# Interface changes in a minibinder against a Nocardia SCO4402 family protein

Target, SCO4402 family protein from Nocardia: MIENPEARNAVIDILGDLADPSFQQRVWVERRGDPNLIENLDEAVSDLFDLYLDNENIERYIGAVLRNSREAKIMADLADVLLPLYASLPPGTSDAAAIAMPEWSKVVETARAALRTFSDE

Starting binder: PSEAEEREGQKQKETKHYTAFIAKNQEKLAALLKKQADVVASGELTPEEAEKDFAVPVQVLKPFISHGKSSLEEAKQ

This is the structural model for those sequences.
Amino acid sequence: MIENPEARNAVIDILGDLADPSFQQRVWVERRGDPNLIENLDEAVSDLFDLYLDNENIERYIGAVLRNSREAKIMADLADVLLPLYASLPPGTSDAAAIAMPEWSKVVETARAALRTFSDE
Amino acid sequence: PSEAEEREGQKQKETKHYTAFIAKNQEKLAALLKKQADVVASGELTPEEAEKDFAVPVQVLKPFISHGKSSLEEAKQ
């Protein structure tokens, strides 16, 4: 049983954005998303951090947002790729430049793996 | 005209958004650093243990602030 399904849905939405380079190009780079929202790399990382990447053990989210240790492991793997890359970006780096980095493909791949894990029974 | 008003409205929306984004993350960082200092002052952790435990969230919150400031400057232009 998931105790916080709204937070789980928010994670799934962010994972979908991270897994989709065409969305990133269209929405983050070309600003062709919902005009009522501000959607970019900073917001995606910040929102994900607020949900699961504080200073506590990610396994504590099992039962609340994550179903099991497999989901916790893949989310930890995503954090291990995404957070160092994000922290390494100089201030003022455009989203276009960030998603063009070779390392960004690993973020996309890991987000896709996370979505598959979240979708499995 | 209406196009100029729309551009100014978007500029104001982004300025407001990034101002709030910066402030939110500054408050989070300040609260986190206070917790780190408190656990050292209480003797619960050594400074080295506290630095290790708090390193990752501190290393992420600082970029949120610096990137937010860059985005704010761009929005004002």

All structures and binding effects described here were computed, and none was measured.

## 1. F64D

Binder F64, on helix 2, lay against target V45, S46, F49 and Y86. Predicted binding strength for the F64D variant was far lower than for the starting design, which remained the template. No reliable bound structure emerged, probably because a small, charged side chain suited this largely nonpolar patch poorly.

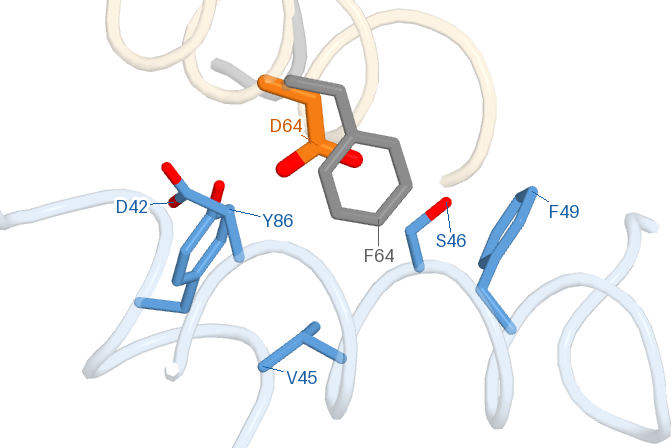
F64D laid onto the template's pose, with the old side chain gray, the new one orange, and target D42, V45, S46, F49 and Y86 blue. Here and below, any dashes link polar atoms that lie close in one sampled model; only those that persist from model to model count as bonds in the text.

## 2. Q59M and H67T

On helix 2, binder Q59 grazed target A87, while H67 rested on Y86 and L89 and hydrogen-bonded to the L89 backbone. With Q59M and H67T, modelled affinity decreased sharply, and the template was kept. The variant could not be placed with confidence. Threonine may have been too short to replace histidine's contacts, although neither change was tested alone.

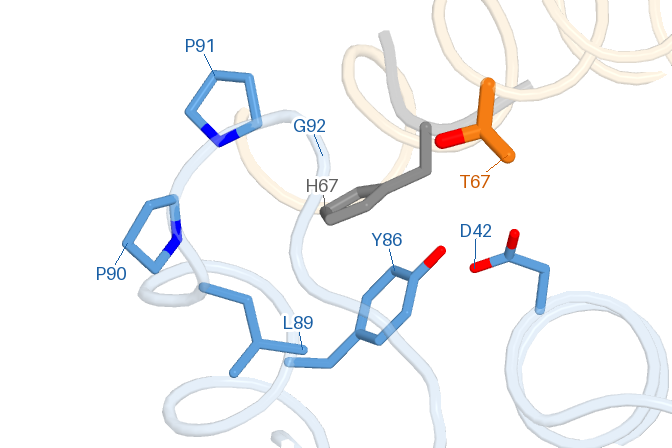
H67T with target D42, Y86, L89, P90, P91 and G92.

## 3. K28H and S66L

Binder K28, on helix 1, formed a salt bridge with target D50, and S66, on helix 2, touched P91. Once K28H and S66L were made, predicted recognition of the target deteriorated greatly, so neither was retained. H28 only brushed F49, and L66 still met P91. The lost charge pair or leucine's bulk could have mattered, but the contacts did not settle the cause.

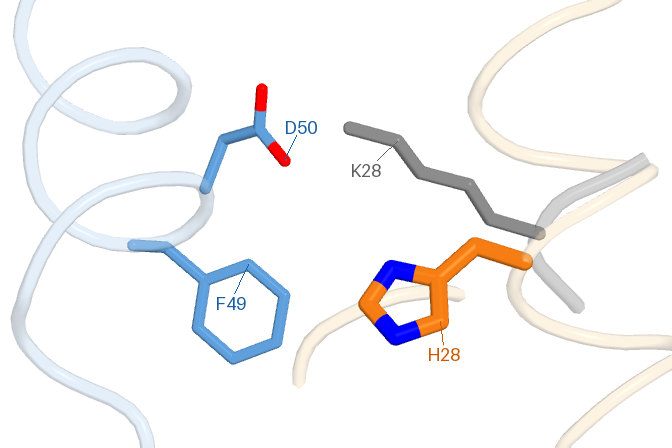
K28H with target F49 and D50.

## 4. N25H

Binder N25, on helix 1, made only marginal contact with target S46. With N25H, computed binding improved, and the variant became the template. H25 hydrogen-bonded to S46, perhaps because the ring carried a polar nitrogen closer to the serine. Elsewhere, binder S70 settled against target P91, and binder S71 gained a hydrogen bond to target D42.

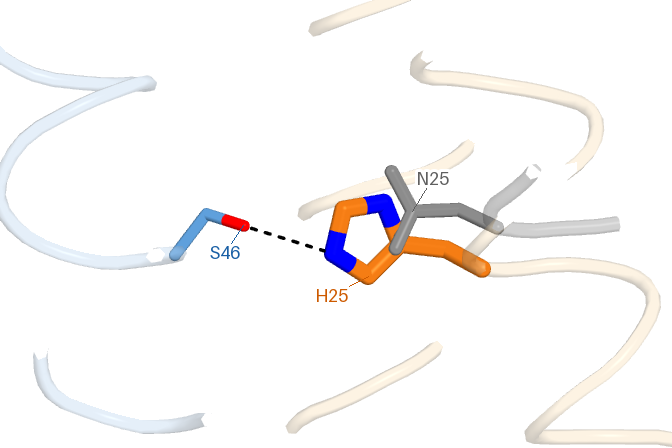
N25H with target S46.

## 5. K24L and V60D

Binder K24, on helix 1, formed a salt bridge with target D50, and V60, on helix 2, sat against F49 and L83. When the binder took on K24L and V60D, the predicted result was a large loss of binding, and the template stood. No dependable pose was found. Placing a carboxylate against nonpolar residues was a plausible cause, though removing the lysine could have contributed.

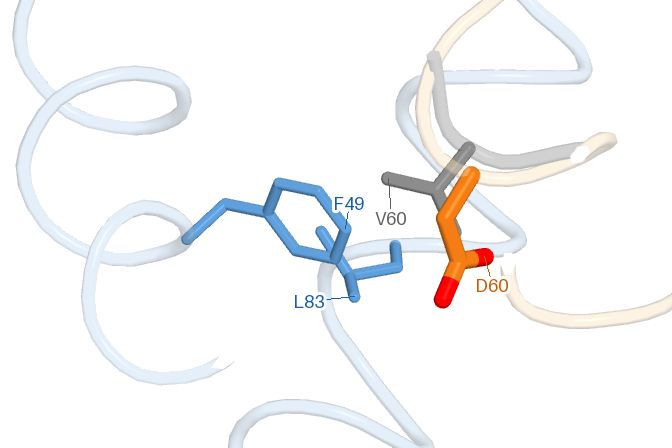
V60D laid onto the template's pose, with target F49 and L83.

## 6. K13F and F64L

Binder K13, on helix 1, scarcely reached target P35, while F64 covered V45, S46, F49 and Y86. Modelled binding strength for the K13F and F64L variant was higher than for the template, and both changes were carried forward. F13 lay against N36 and I38, and L64 kept all its predecessor's partners except F49. Binder S71 lost its hydrogen bond to target D42. New nonpolar contact at I38 may have outweighed these losses, but the gain could be assigned only to the pair.

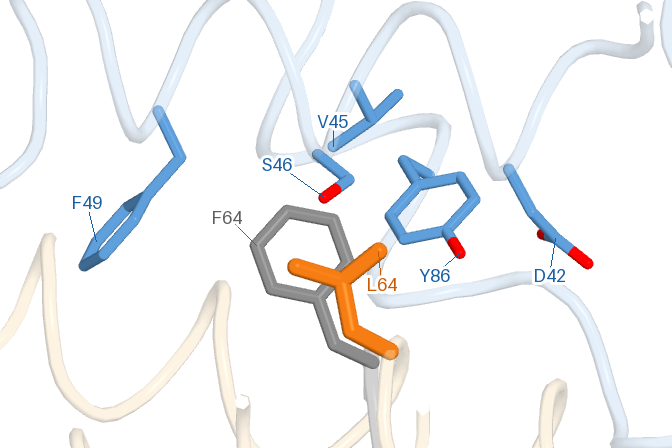
F64L with target D42, V45, S46, F49 and Y86.

## 7. H17R and H67Y

Binder H17, on helix 1, touched target I38 and hydrogen-bonded to E43, while H67 still engaged Y86 and L89. After H17R and H67Y, expected affinity fell steeply, and both were dropped. R17 kept the I38 contact and formed a salt bridge with E43, while Y67 turned to N40, D42 and E43. The binder shifted, pulling its F13 off target N36 and I38 and breaking the salt bridge from its E14 to target R31. One or both larger side chains probably did not fit the earlier pose.

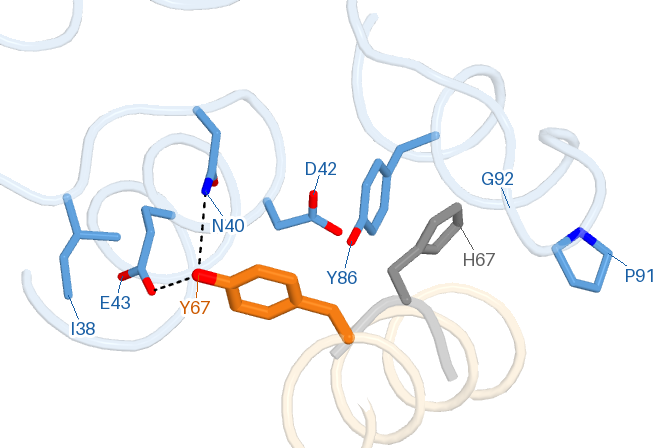
H67Y with target I38, N40, D42, E43 and Y86.

## 8. H67R

Binder H67 leaned on target Y86 and L89, with a hydrogen bond to the L89 backbone. When H67R was made, predicted recognition improved, giving a new template. R67 lay along D42 and Y86, formed salt bridges with D42 and D95, and hydrogen-bonded to the T93 backbone. Arginine's reach and positive charge apparently suited this acidic site while preserving the contact with Y86.

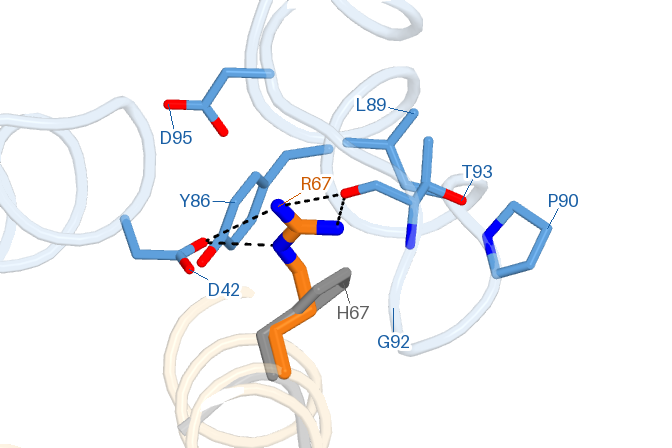
H67R with target D42, Y86, L89, T93 and D95.

## 9. S70D

Binder S70, on helix 2, rested against target P91. With S70D, computed binding held about steady, and the template was unchanged. D70 had no lasting partner. Binder H17 and V60 gained contacts with target E43 and Y86, respectively, while binder V56 lost target E56 and binder P63 lost target A87. The P91 contact seemed to contribute little.

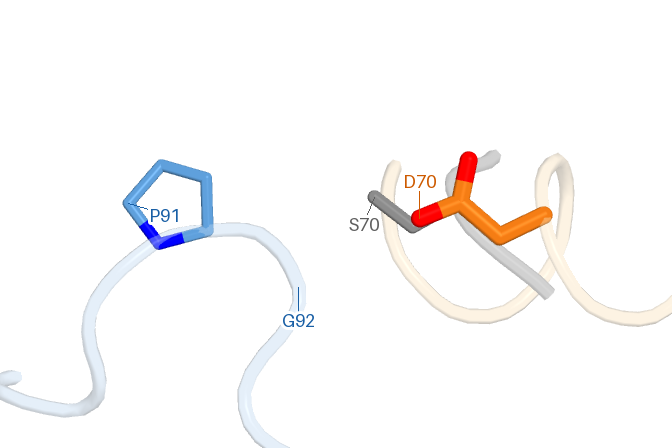
S70D with target P91 and G92.

## 10. K24F

In this template, binder K24 only skimmed target S46. When the binder took on K24F, the modelled result was a loss of binding, so lysine stayed. F24 hardly reached D50, suggesting that the ring found little to cover on this polar surface. Binder H17 and K28 gained contacts, but binder E14 lost its salt bridge to target R31, and binder V56 came away from target E56. The local contacts did not explain those distant losses.

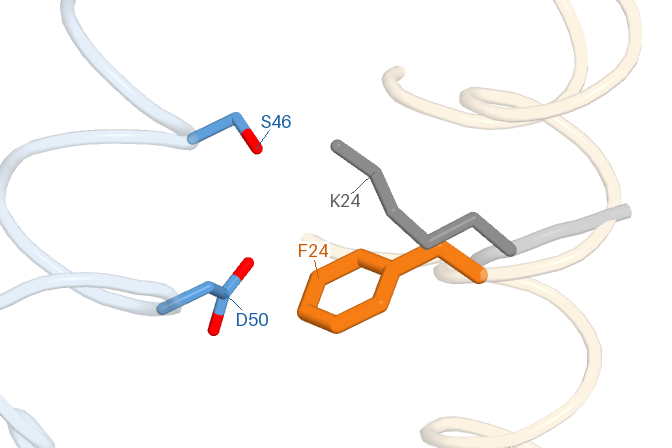
K24F with target S46 and D50.

## 11. P63N and L64Y

On helix 2, binder P63 contacted target Y86 and A87, and L64 contacted V45, S46 and Y86. Predicted binding strength for the P63N and L64Y variant was higher than for the template, which it replaced. N63 stayed against Y86 and hydrogen-bonded to the Y86 and A87 backbone, while Y64 kept leucine's partners. Binder H25 switched its hydrogen bond from target S46 to D50, and binder V56 lost target E56. The new backbone bonds, removal of a proline from the helix, or the larger ring could each have helped.

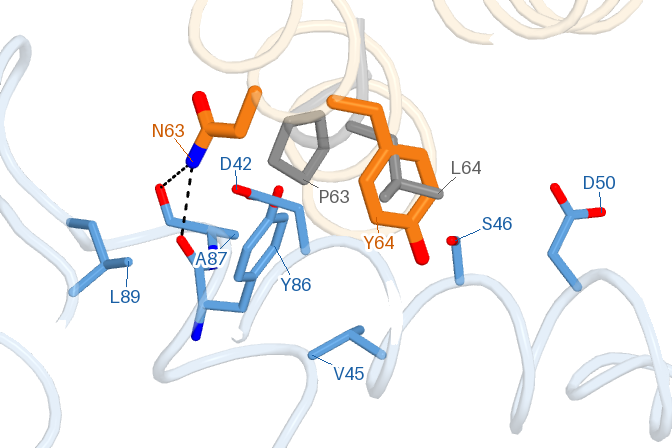
L64Y and P63N with target V45, S46, Y86 and A87.

## 12. R67H

Binder R67 bridged target D42 and D95, touched Y86 and hydrogen-bonded to the T93 backbone. With the reversal R67H, expected affinity decreased, and arginine was retained. H67 touched and hydrogen-bonded to D42 and Y86, but the salt bridges and the T93 bond were gone. This again suggested that length and positive charge mattered here.

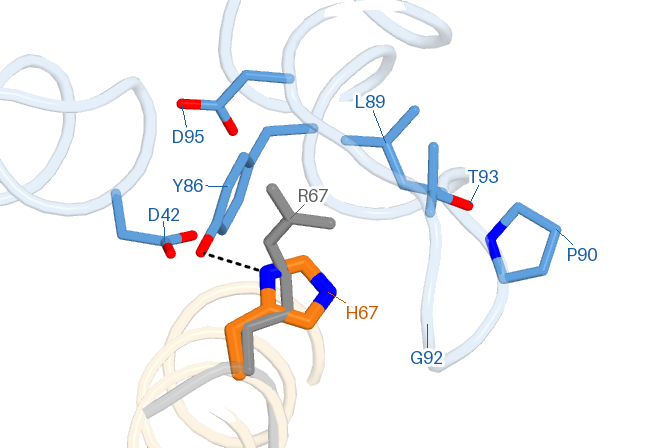
R67H with target D42, Y86, T93 and D95.

## 13. F21I and Y64F

Binder F21, on helix 1, lay across target D42, E43 and S46, and Y64 met V45, S46 and Y86. Once F21I and Y64F were made, predicted recognition continued essentially unaltered, and the template stayed. I21 only grazed E43, whereas F64 kept tyrosine's partners and added F49. Binder P57 and V60 also reached target F49, while binder H25 returned from target D50 to S46. Added packing around F49 may have offset the contacts lost at position 21.

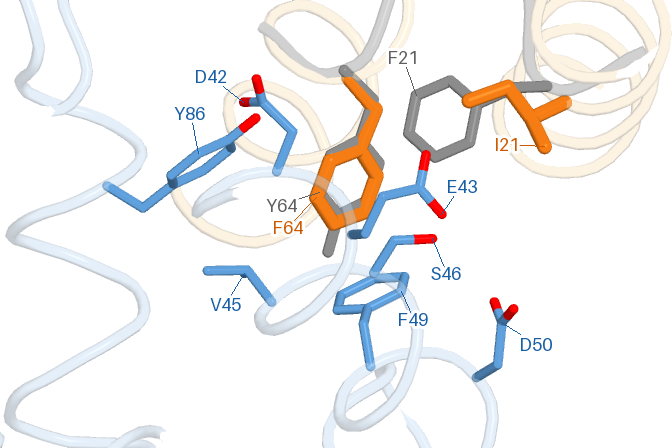
Y64F and F21I with target D42, E43, V45, S46, F49 and Y86.

## 14. K28M and P57A

Binder K28 lay against target D50 in a salt bridge, and P57, on helix 2, brushed E56. With K28M and P57A, modelled binding held roughly steady, and neither was adopted. M28 still touched D50 without the charge pair, A57 had no stable contact, and binder V60 gained target A87. The salt bridge appeared dispensable here, unless the alanine compensated for it.

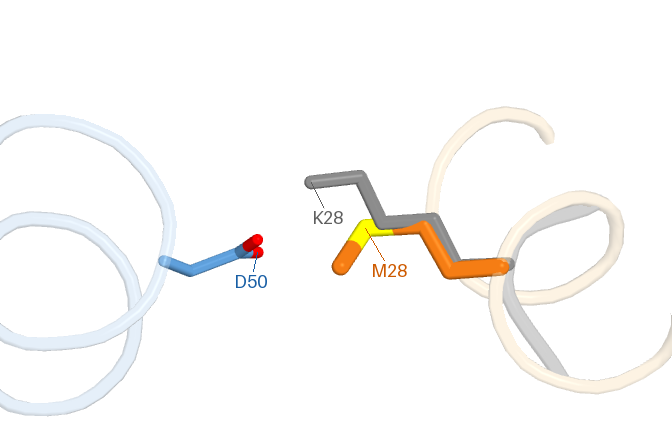
K28M with target D50.

## 15. E74A

Binder E74, near the end of helix 2, formed a salt bridge with target R31. When the binder took on E74A, the predicted result was no appreciable change in binding, and the template was kept. A74 made no persistent contact. The salt bridge was probably worth little, as is common for charge pairs exposed to water.

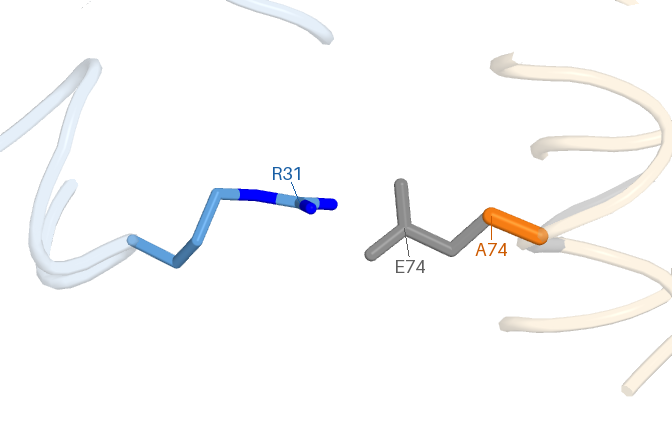
E74A with target R31.

## 16. F21N and R67D

Binder F21 covered target D42, E43 and S46, while R67 engaged D42, Y86, T93 and D95. Computed binding strength for the F21N and R67D variant was far lower than for the template, and both changes were discarded. No trustworthy complex was obtained. Repulsion between binder D67 and the target's aspartates was a likely cause, though its effect was not separated from that of F21N.

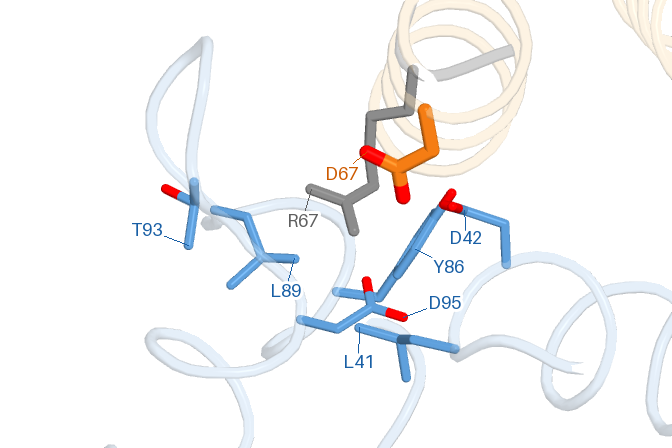
R67D laid onto the template's pose, with target D42, Y86, T93 and D95.

## The resulting design and what the predictions favored

The best design was variant 11, which carried K13F, N25H, P63N, F64Y (by way of leucine) and H67R. It was predicted to bind far better than the starting design, with a confidently modelled interface.

Final binder: PSEAEEREGQKQFETKHYTAFIAKHQEKLAALLKKQADVVASGELTPEEAEKDFAVPVQVLKNYISRGKSSLEEAKQ

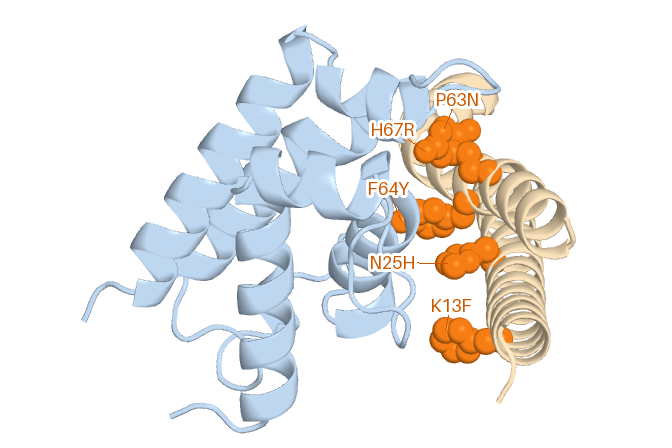
The whole final complex, with the target pale blue, the binder pale orange, and side chains that differ from the start as orange spheres.

The predictions most clearly favored a long, positive side chain at binder position 67, reaching target D42 and D95. Arginine outperformed histidine in both directions of exchange, while threonine, tyrosine and aspartate each appeared in much poorer double variants. Binder position 64 called for a bulky, mostly nonpolar residue against target V45, S46 and Y86, with phenylalanine, leucine and tyrosine all accommodated. Beside it, the favored design placed V60 on target L83 and Y86, and used N63 to hydrogen-bond to the target backbone.

On helix 1, the predictions preferred histidine to asparagine at position 25, within hydrogen-bonding reach of target S46 or D50. Binder F13, H17 and Y18 gathered around target I38, although support for F13, like that for N63, came only from a paired change. The salt bridges from binder K28 and E74 seemed optional in the final template. The predictions argued against aspartate at 64 and phenylalanine at 24, and, less directly, against acidic residues at 60 or 67 and bulky pairs that displaced the binder.